# Antibody Fv variants against RuvA, mutation by mutation

The target was the crossover junction ATP-dependent DNA helicase RuvA from Neisseriaceae, possibly a single domain of it.

Target sequence: MPALVELVNIHGHRIYVSTDHIRRLEPRGEDPHTTLVTYSAGDSERAFEVEGYIDDIADFLNEQMR

Starting Fv, with the heavy chain (HC) and light chain (LC) each numbered sequentially: VH: EVQLVQSGAEVKKPGSSVKVSCKASGGTRRNYVVSWVRQAPGQGLEWMGAIKPIFDLTNYAQKFQGRVTITADESTSTAYMELSSLRSEDTAVYYCARLDITGKRPWYWGQGTLVTVSS VL: NFMLTQPHSVSESPGKTVTISCTRSSGPIIKKYIQWYQQRPGSAPTTVIYEGDKRPSGVPDRFSGSIDSSSNSASLTISGLKTEDEADYYCQSFRLVDLLAIFGGGTKLTVL

Here is the predicted structure of the unmutated complex.
């Protein structure tokens, strides 16, 4: 079930994103470990970086969609 | 290496509130998490909630939602946990634990604060 | 949320090896989330394993951690048991993105 979820990017900005619009997760930084979250925004894609391992973000998002 | 020193033991009456402090020394960064965990006599560890101060991000265990408030004062490297509407079953040792997000990342624990709730 | 299940108690003789399990009830167990804490009577917990298999400075190498995907569990293994290892042991999963911590129920290790 789609959900509107809150994520906080590496700059401390709160971002609400619909799980329907998330397209992929990719590893990015290593100290701290960060994950790039890519989402669809109209005709384009945008991304933001979140602290955590890719599995951290995936586990959280999957839990929100149940 | 981080050392955490908590405020002293407290005796409280039912219905009152308690605020426990947790001061860190040796932490190097603003990017950390402080978690609060309690342990009733003879029982296991029970998570209450956590704060990431740099992002002003908090999360509370469902059981304590509405009664617990976790805050931090970055200027003094001190985190706080306030538990309201105290009952006798809130008698426990209250621990803080801290995780620095960069480098090696073990959790470091405070010494614990005994809170006794009795009439 | 999920649960982490540990045996209530384990015992073993000095010099032997013991393994304490920690099984996640739903969703995959994730190595980098897993910590193990030792708590001696009357004392605060201390970290003996973090991120599934790493030891903090000062923790003897006879303490080790591992993950078994097929049983969806983490394990703490203590070899060369000493009487000073007698303590309660807790596993914990920590998810940074939402600051969620889940603790196992704890395992009392008796040595002898």
């Amino acid at each position: 079930m789609p959900a509107l979820v809150e994520l906080v990017n590496i700059h401390g900005h709160r971002i609400y994103v619909s799980t329907d619009h998330i397209r992929r997760l990719e590893p990015r930084g290593e100290d701290p470990h960060t994950t790039l979250v890519t989402y669809s925004a109209g005709d384009s894609e945008r991304a933001f970086e979140v602290e955590g391992y890719i599995d951290d973000i995936a586990d959280f998002l999957n839990e929100q969609m149940r | 290496e981080v050392q955490l020193v908590q405020s002293g033991a407290e005796v409280k009456k039912p219905g009152s509130s308690v605020k426990v402090s947790c001061k860190a020394s040796g932490g190097t960064r603003r990017n950390y998490v402080v978690s609060w965990v309690r342990q009733a006599p003879g029982q296991g560890l029970e998570w209450m909630g956590a704060i990431k101060p740099i992002f002003d991000l908090t999360n509370y265990a469902q059981k304590f939602q509405g009664r617990v408030t976790i805050t931090a004062d970055e200027s003094t490297s001190t985190a706080y946990m306030e538990l309201s509407s105290l009952r006798s079953e809130d008698t426990a040792v209250y621990y803080c634990a801290r995780l620095d997000i960069t480098g090696k990342r073990p959790w470091y624990w405070g010494q614990g604060t005994l809170v006794t709730v009795s009439s | 949320n999920f649960m982490l299940t540990q045996p209530h108690s384990v015992s073993e003789s000095p010099g032997k090896t013991v393994t304490i399990s920690c099984t996640r009830s739903s969703g995959p167990i994730i190595k980098k989330y897993i910590q193990w804490y030792q708590q001696r009577p009357g004392s605060a917990p201390t970290t003996v394993i973090y991120e599934g298999d790493k030891r903090p400075s000062g923790v003897p190498d006879r303490f080790s951690g591992s993950i078994d995907s097929s049983s969806n569990s983490a394990s703490l293994t203590i070899s060369g048991l000493k009487t000073e290892d007698e303590a309660d042991y807790y596993c914990q999963s920590f998810r940074l993105v939402d600051l969620l911590a889940i603790f196992g129920g704890g395992t009392k290790l008796t040595v002898l």

Every structure and every effect of a mutation described here was inferred from computational prediction rather than measured.

## 1. LC Tyr33Asp

LC Tyr33Asp was predicted to be very harmful relative to the starting Fv, the first working design. In CDR-L1, the tyrosine had rested against target Asp56 and hydrogen bonded to both its side chain and its backbone. With aspartate there, the antibody could not be placed reliably on the target. Putting one carboxylate beside another probably caused repulsion, and the mutation was dropped.

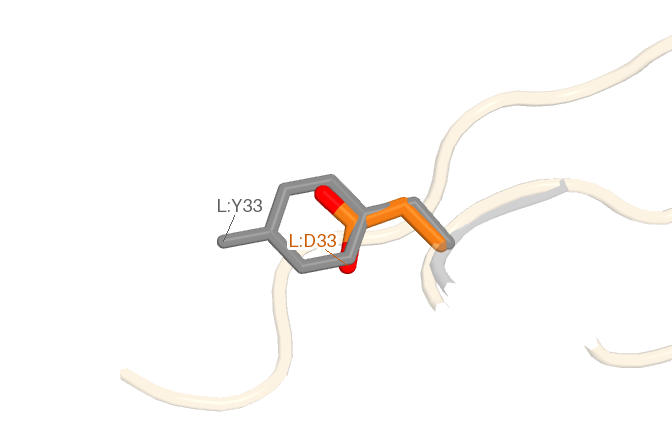
LC Tyr33Asp, with the previous binder overlaid on the new pose, the old side chain gray and the new one orange; target residues, blue in these close-ups, are too distant to be drawn. These views use one predicted model apiece and draw its polar contacts as dashes; the text goes by what most predictions agree on, which may be fewer bonds.

## 2. LC Lys32Phe and LC Arg95His

The design with LC Lys32Phe and LC Arg95His underperformed badly in silico and was set aside. LC Lys32 had lain against target Tyr53, while LC Arg95 in CDR-L3 had formed salt bridges with target Asp59 and Glu63 and touched Phe60. No dependable pose emerged for the variant. Histidine is shorter than arginine and mostly neutral, so losing the salt bridges is a plausible cause, although neither mutation was tested alone.

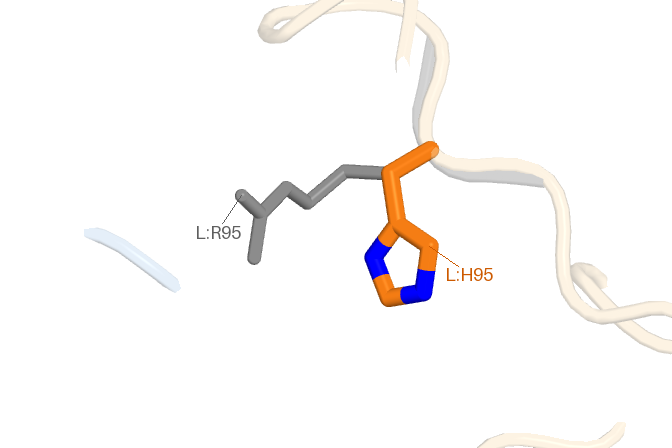
LC Arg95His, with the previous binder overlaid on the new pose and no target residue near enough to draw.

## 3. HC Phe55Tyr and LC Ile30Leu

With HC Phe55Tyr and LC Ile30Leu, predicted binding was improved, and this became the working design. In CDR-H2, the tyrosine kept the phenylalanine's contacts with target Val8, Ile10, Gly12 and Glu51, and added hydrogen bonds to Glu51 and the Ile10 backbone. LC Leu30 sat against target Asp55 and Asp59, as isoleucine had.

Elsewhere, HC Ile101 lost its contact with target Pro32, and HC Gly103 lost its backbone hydrogen bond to target Asp31. The new hydroxyl is an appealing explanation for the net gain, but the leucine may have contributed too.

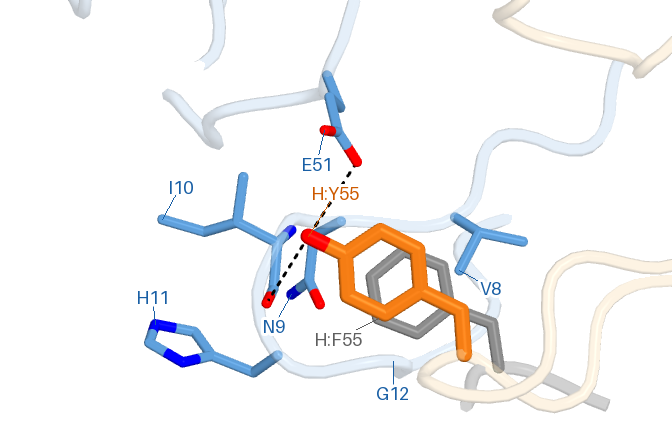
HC Phe55Tyr beside target Val8, Ile10, Gly12 and Glu51.

## 4. HC Arg29Ser and HC Gly103Lys

Together, HC Arg29Ser and HC Gly103Lys were predicted to be helpful, and both were carried forward. Position 29 in CDR-H1 had no persistent target contact before or after. In CDR-H3, Gly103 had only grazed target Asp31, and the lysine found no lasting partner. The contacts do not explain this gain.

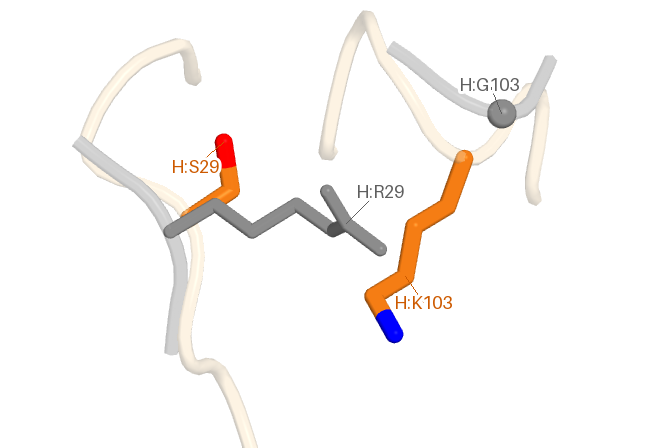
HC Gly103Lys and HC Arg29Ser, with no target residue close enough to show.

## 5. LC Lys32Tyr and LC Val97Gln

The variant carrying LC Lys32Tyr and LC Val97Gln was predicted to bind much more weakly than the working design and was not kept. LC Tyr32 preserved the contact with target Tyr53. In CDR-L3, Val97 had nestled against target Asp56, Ile57 and Phe60, with a backbone hydrogen bond to Asp56. Glutamine instead touched Leu7 and Phe60.

Its neighbors also shifted: LC Leu96 lost its backbone hydrogen bond to target Asp56, and LC Arg95 no longer lay against target Asp59. HC Tyr55 regained a hydrogen bond to the target Ile10 backbone, which came and went between designs. A longer, polar side chain may have unseated CDR-L3, though the loss of charge at LC position 32 could also have mattered.

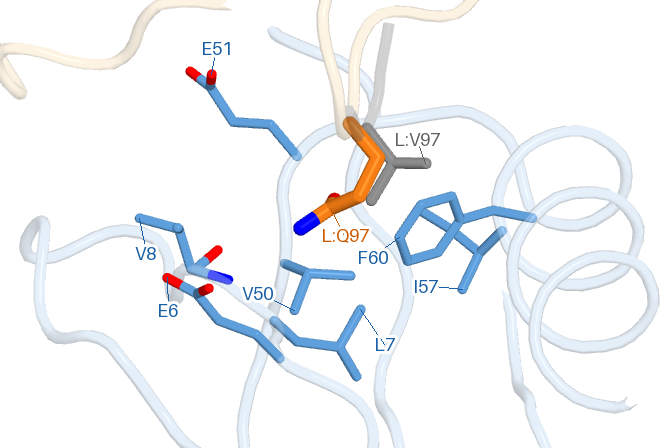
LC Val97Gln among target residues including Leu7, Ile57 and Phe60.

## 6. LC Lys32Phe and LC Val97Phe

Combining LC Lys32Phe with LC Val97Phe sharply reduced predicted binding, so the working design stood. The original residues had contacted target Tyr53 and the Asp56, Ile57 and Phe60 patch, respectively. The new complex was too uncertain for its contacts to be read. Phenylalanine is hydrophobic like valine but may have been too bulky for that site, an effect that cannot be separated from the change at LC position 32.

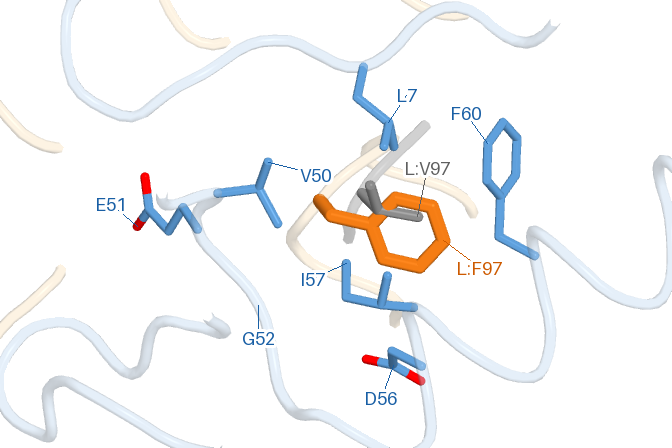
LC Val97Phe with target residues including Leu7, Asp56, Ile57 and Phe60.

## 7. HC Asn31Tyr and HC Tyr55Phe

HC Asn31Tyr, paired with the reversion HC Tyr55Phe, underperformed by a wide margin in silico, and neither was retained. Both original side chains had hydrogen bonded to target Glu51. HC Tyr31 merely brushed it, while HC Phe55 contacted target Val8, Ile10, His11 and Gly12 but not the glutamate.

HC Leu57 picked up target Val8 and HC Lys104 hydrogen bonded to target His33, whereas LC Leu30 lost touch with target Asp59. The likeliest reading is that the added contacts could not make up for depriving Glu51 of hydrogen bond donors.

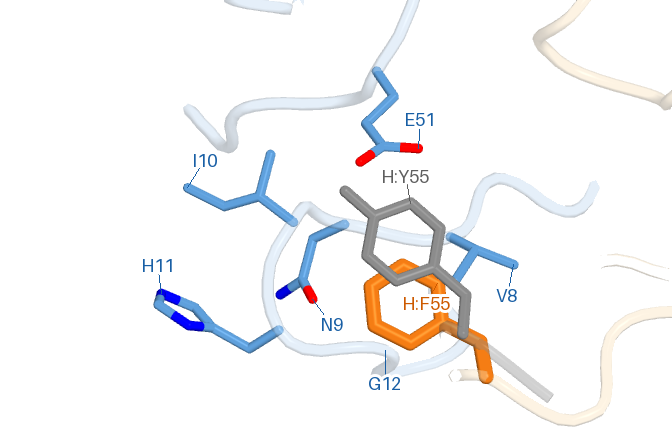
HC Tyr55Phe alongside target Val8 through Gly12 and Glu51.

## 8. LC Val97Tyr

On its own, LC Val97Tyr was predicted to be severely harmful, and valine stayed. Its fit against target Asp56, Ile57 and Phe60 gave way to a complex with no trustworthy arrangement. This design isolated the position, showing that a large aromatic residue here was enough for a large predicted loss. Taken with designs 5 and 6, it suggests that the site suits a compact, nonpolar side chain.

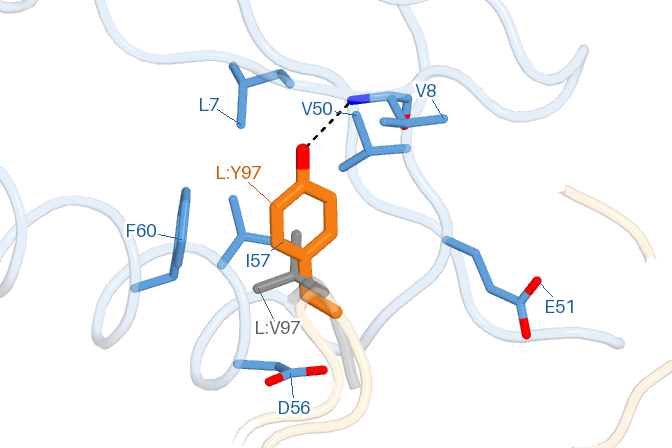
LC Val97Tyr with surrounding target residues including Val50, Asp56, Ile57 and Phe60.

## 9. LC Tyr33His and LC Arg95His

Predicted binding was greatly reduced by LC Tyr33His plus LC Arg95His, and both were discarded. In the working design, LC Tyr33 touched target Tyr53 and Asp56 and hydrogen bonded to the Asp56 backbone. LC Arg95 bridged to target Asp59 and Glu63 and leaned on Phe60. The variant had no reliable placement. As in design 2, removing a long cation from an acidic helix was a likely liability, but the second mutation prevents a clean assignment.

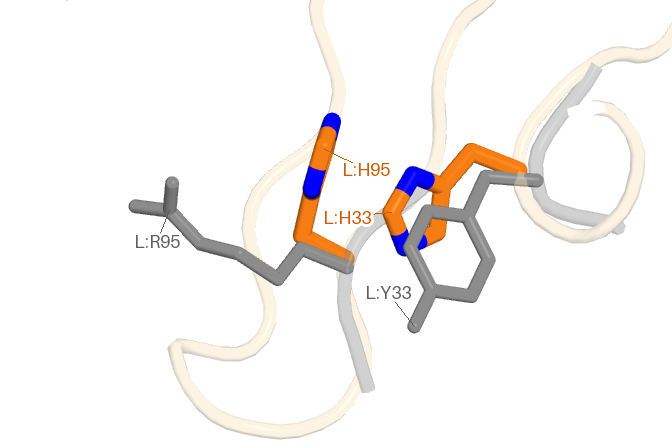
LC Arg95His and LC Tyr33His, with the previous binder superimposed on the new pose and no target residue within drawing range.

## 10. HC Lys104Gly and LC Leu96Val

With HC Lys104Gly and LC Leu96Val, the Fv was predicted to bind more weakly, leaving the working design in place. HC Lys104 had made only glancing contact with target His33 and Tyr53, and glycine made none that lasted. LC Val96 kept leucine's contact with target Glu51 and its backbone hydrogen bond to Asp56.

HC Ile101 gained a contact with target Glu51, while LC Arg95 stopped resting against target Asp59. These modest changes offer no clear cause. A more flexible CDR-H3 or a subtly shifted CDR-L3 could have been responsible.

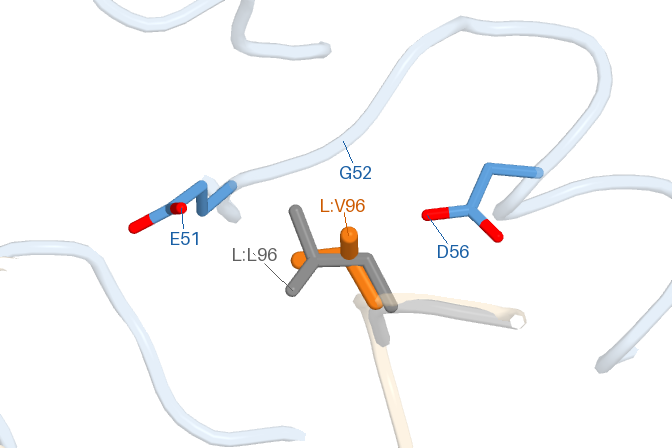
LC Leu96Val next to target Glu51, Gly52 and Asp56.

## 11. HC Tyr55Gln and LC Arg95Ile

The pair HC Tyr55Gln and LC Arg95Ile was predicted to be highly harmful and went no further. It removed both the ring that had covered target Val8 and Ile10 while hydrogen bonding to Glu51, and the charge that had paired with target Asp59 and Glu63. The resulting pose was too doubtful to interpret. Either loss might have been costly, and isoleucine cannot form a salt bridge.

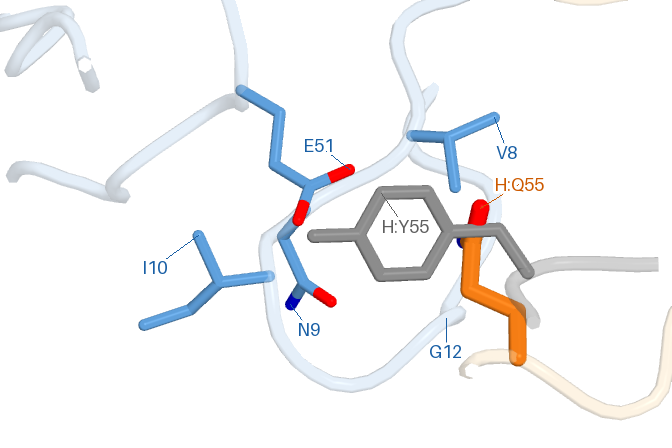
HC Tyr55Gln near target Val8, Asn9, Ile10, Gly12 and Glu51.

## 12. HC Asn31Thr

The single mutation HC Asn31Thr underperformed heavily in silico, so asparagine was kept. It had hydrogen bonded to target Glu51 from CDR-H1, whereas threonine scarcely reached that residue. HC Tyr55 also lost its hydrogen bond and contact with Glu51, and LC Leu96 lost touch with it too.

Gains between HC Tyr55 and the target Ile10 backbone, and between HC Leu57 and target Val8, did not compensate. Asparagine's longer reach may have held the glutamate where its other partners could meet it.

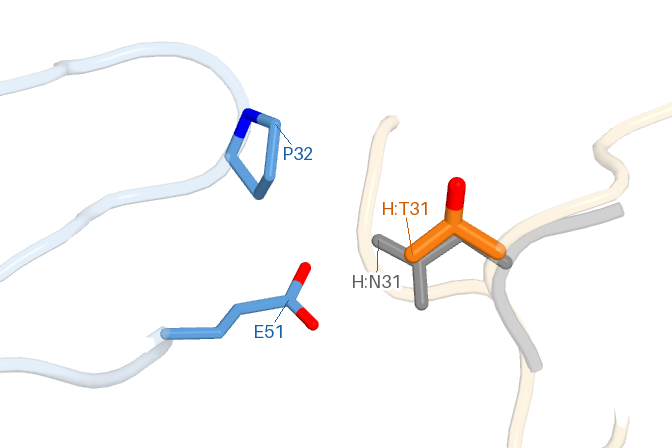
HC Asn31Thr with target Pro32 and Glu51.

## 13. LC Tyr33Gln

The single mutation LC Tyr33Gln was predicted to make the Fv bind much more tightly, and it entered the working design. Tyrosine had lain against target Tyr53 and Asp56 and bonded to the Asp56 backbone. Glutamine instead hydrogen bonded to the side chains of Asp56 and Asp59.

Target Tyr53 gained hydrogen bonds from HC Arg105 and LC Glu51, the latter also settling against it, although LC Val97 gave up its contact and backbone hydrogen bond with target Asp56. A neutral amide can donate hydrogen bonds to carboxylates that the aspartate of design 1 would have repelled. Removing the ring may also have given target Tyr53 room to meet other partners.

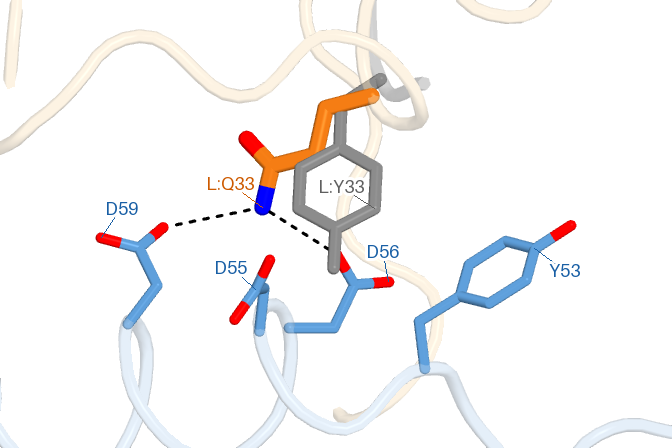
LC Tyr33Gln with target Tyr53, Asp55, Asp56 and Asp59.

## 14. HC Tyr55Met and LC Leu30His

HC Tyr55Met with LC Leu30His reduced predicted binding and was not adopted. Methionine still touched target Val8 and Ile10, but lacked tyrosine's Gly12 contact and hydrogen bond to Glu51. LC His30 sat against target Asp55 and Asp59 like leucine. Nearby, LC Gln33 lost its hydrogen bond to target Asp59, and LC Val97 regained contact with target Asp56. The lost polar interactions at either site could explain the decline.

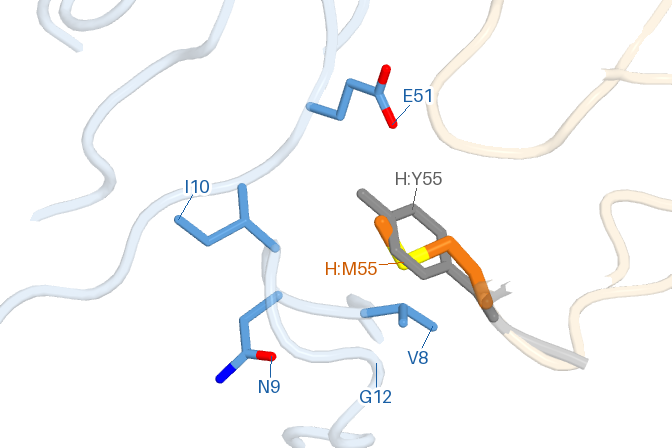
HC Tyr55Met beside target Val8, Asn9, Ile10, Gly12 and Glu51.

## 15. HC Lys52Asn and LC Leu30His

Introducing HC Lys52Asn and LC Leu30His was predicted to be very harmful, and the working design was retained. HC Lys52 in CDR-H2 had formed a salt bridge with target Glu51, while asparagine made no stable contact. LC His30 again touched target Asp55 and Asp59, with the same shifts at LC Gln33 and LC Val97 as in design 14.

HC Tyr55 also lost target Gly12, and HC Arg105 lost its hydrogen bond to target Tyr53. Since both designs shared the histidine, the steeper fall here points toward the missing salt bridge, though HC Lys52Asn was never tested alone.

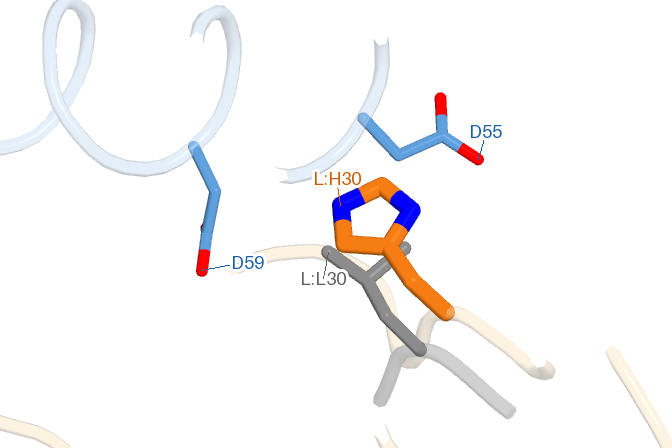
LC Leu30His next to target Asp55 and Asp59.

## What the predictions favor against RuvA

The best variant was design 13, which far outperformed the starting Fv in silico and had a confidently predicted interface. It carried HC Arg29Ser, Phe55Tyr and Gly103Lys, along with LC Ile30Leu and Tyr33Gln.

Final sequence: VH: EVQLVQSGAEVKKPGSSVKVSCKASGGTSRNYVVSWVRQAPGQGLEWMGAIKPIYDLTNYAQKFQGRVTITADESTSTAYMELSSLRSEDTAVYYCARLDITKKRPWYWGQGTLVTVSS VL: NFMLTQPHSVSESPGKTVTISCTRSSGPILKKQIQWYQQRPGSAPTTVIYEGDKRPSGVPDRFSGSIDSSSNSASLTISGLKTEDEADYYCQSFRLVDLLAIFGGGTKLTVL

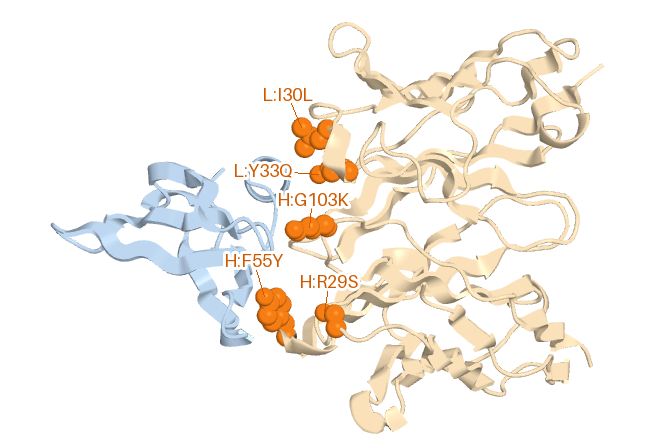
The whole final complex, with the target pale blue, the binder pale orange and the side chains that differ from the start as orange spheres.

The predictions favored meeting this acidic surface with cations and hydrogen bond donors of sufficient reach. Around target Glu51, that meant an amide at HC Asn31, a positive charge at HC Lys52 and a hydroxyl-bearing ring at HC Tyr55, which also covered target Val8, Ile10 and Gly12.

Along the target helix bearing Asp56, Asp59 and Glu63, they favored a neutral amide at LC Gln33 and a long cation at LC Arg95, although the arginine was only ever replaced alongside another mutation. Compact, nonpolar LC Val97 suited target Ile57 and Phe60. LC Arg24, Leu30 and Leu96 also met this helix, while HC Arg105, LC Lys32 and LC Glu51 surrounded target Tyr53.

The clearest things to avoid, each isolated by a single mutation, were aspartate at LC 33, a bulky tyrosine at LC 97 and threonine at HC 31. Paired mutations argued more tentatively against aromatic residues at LC 32, histidine at LC 30, replacing HC Tyr55, and removing the positive charge at HC 52 or LC 95.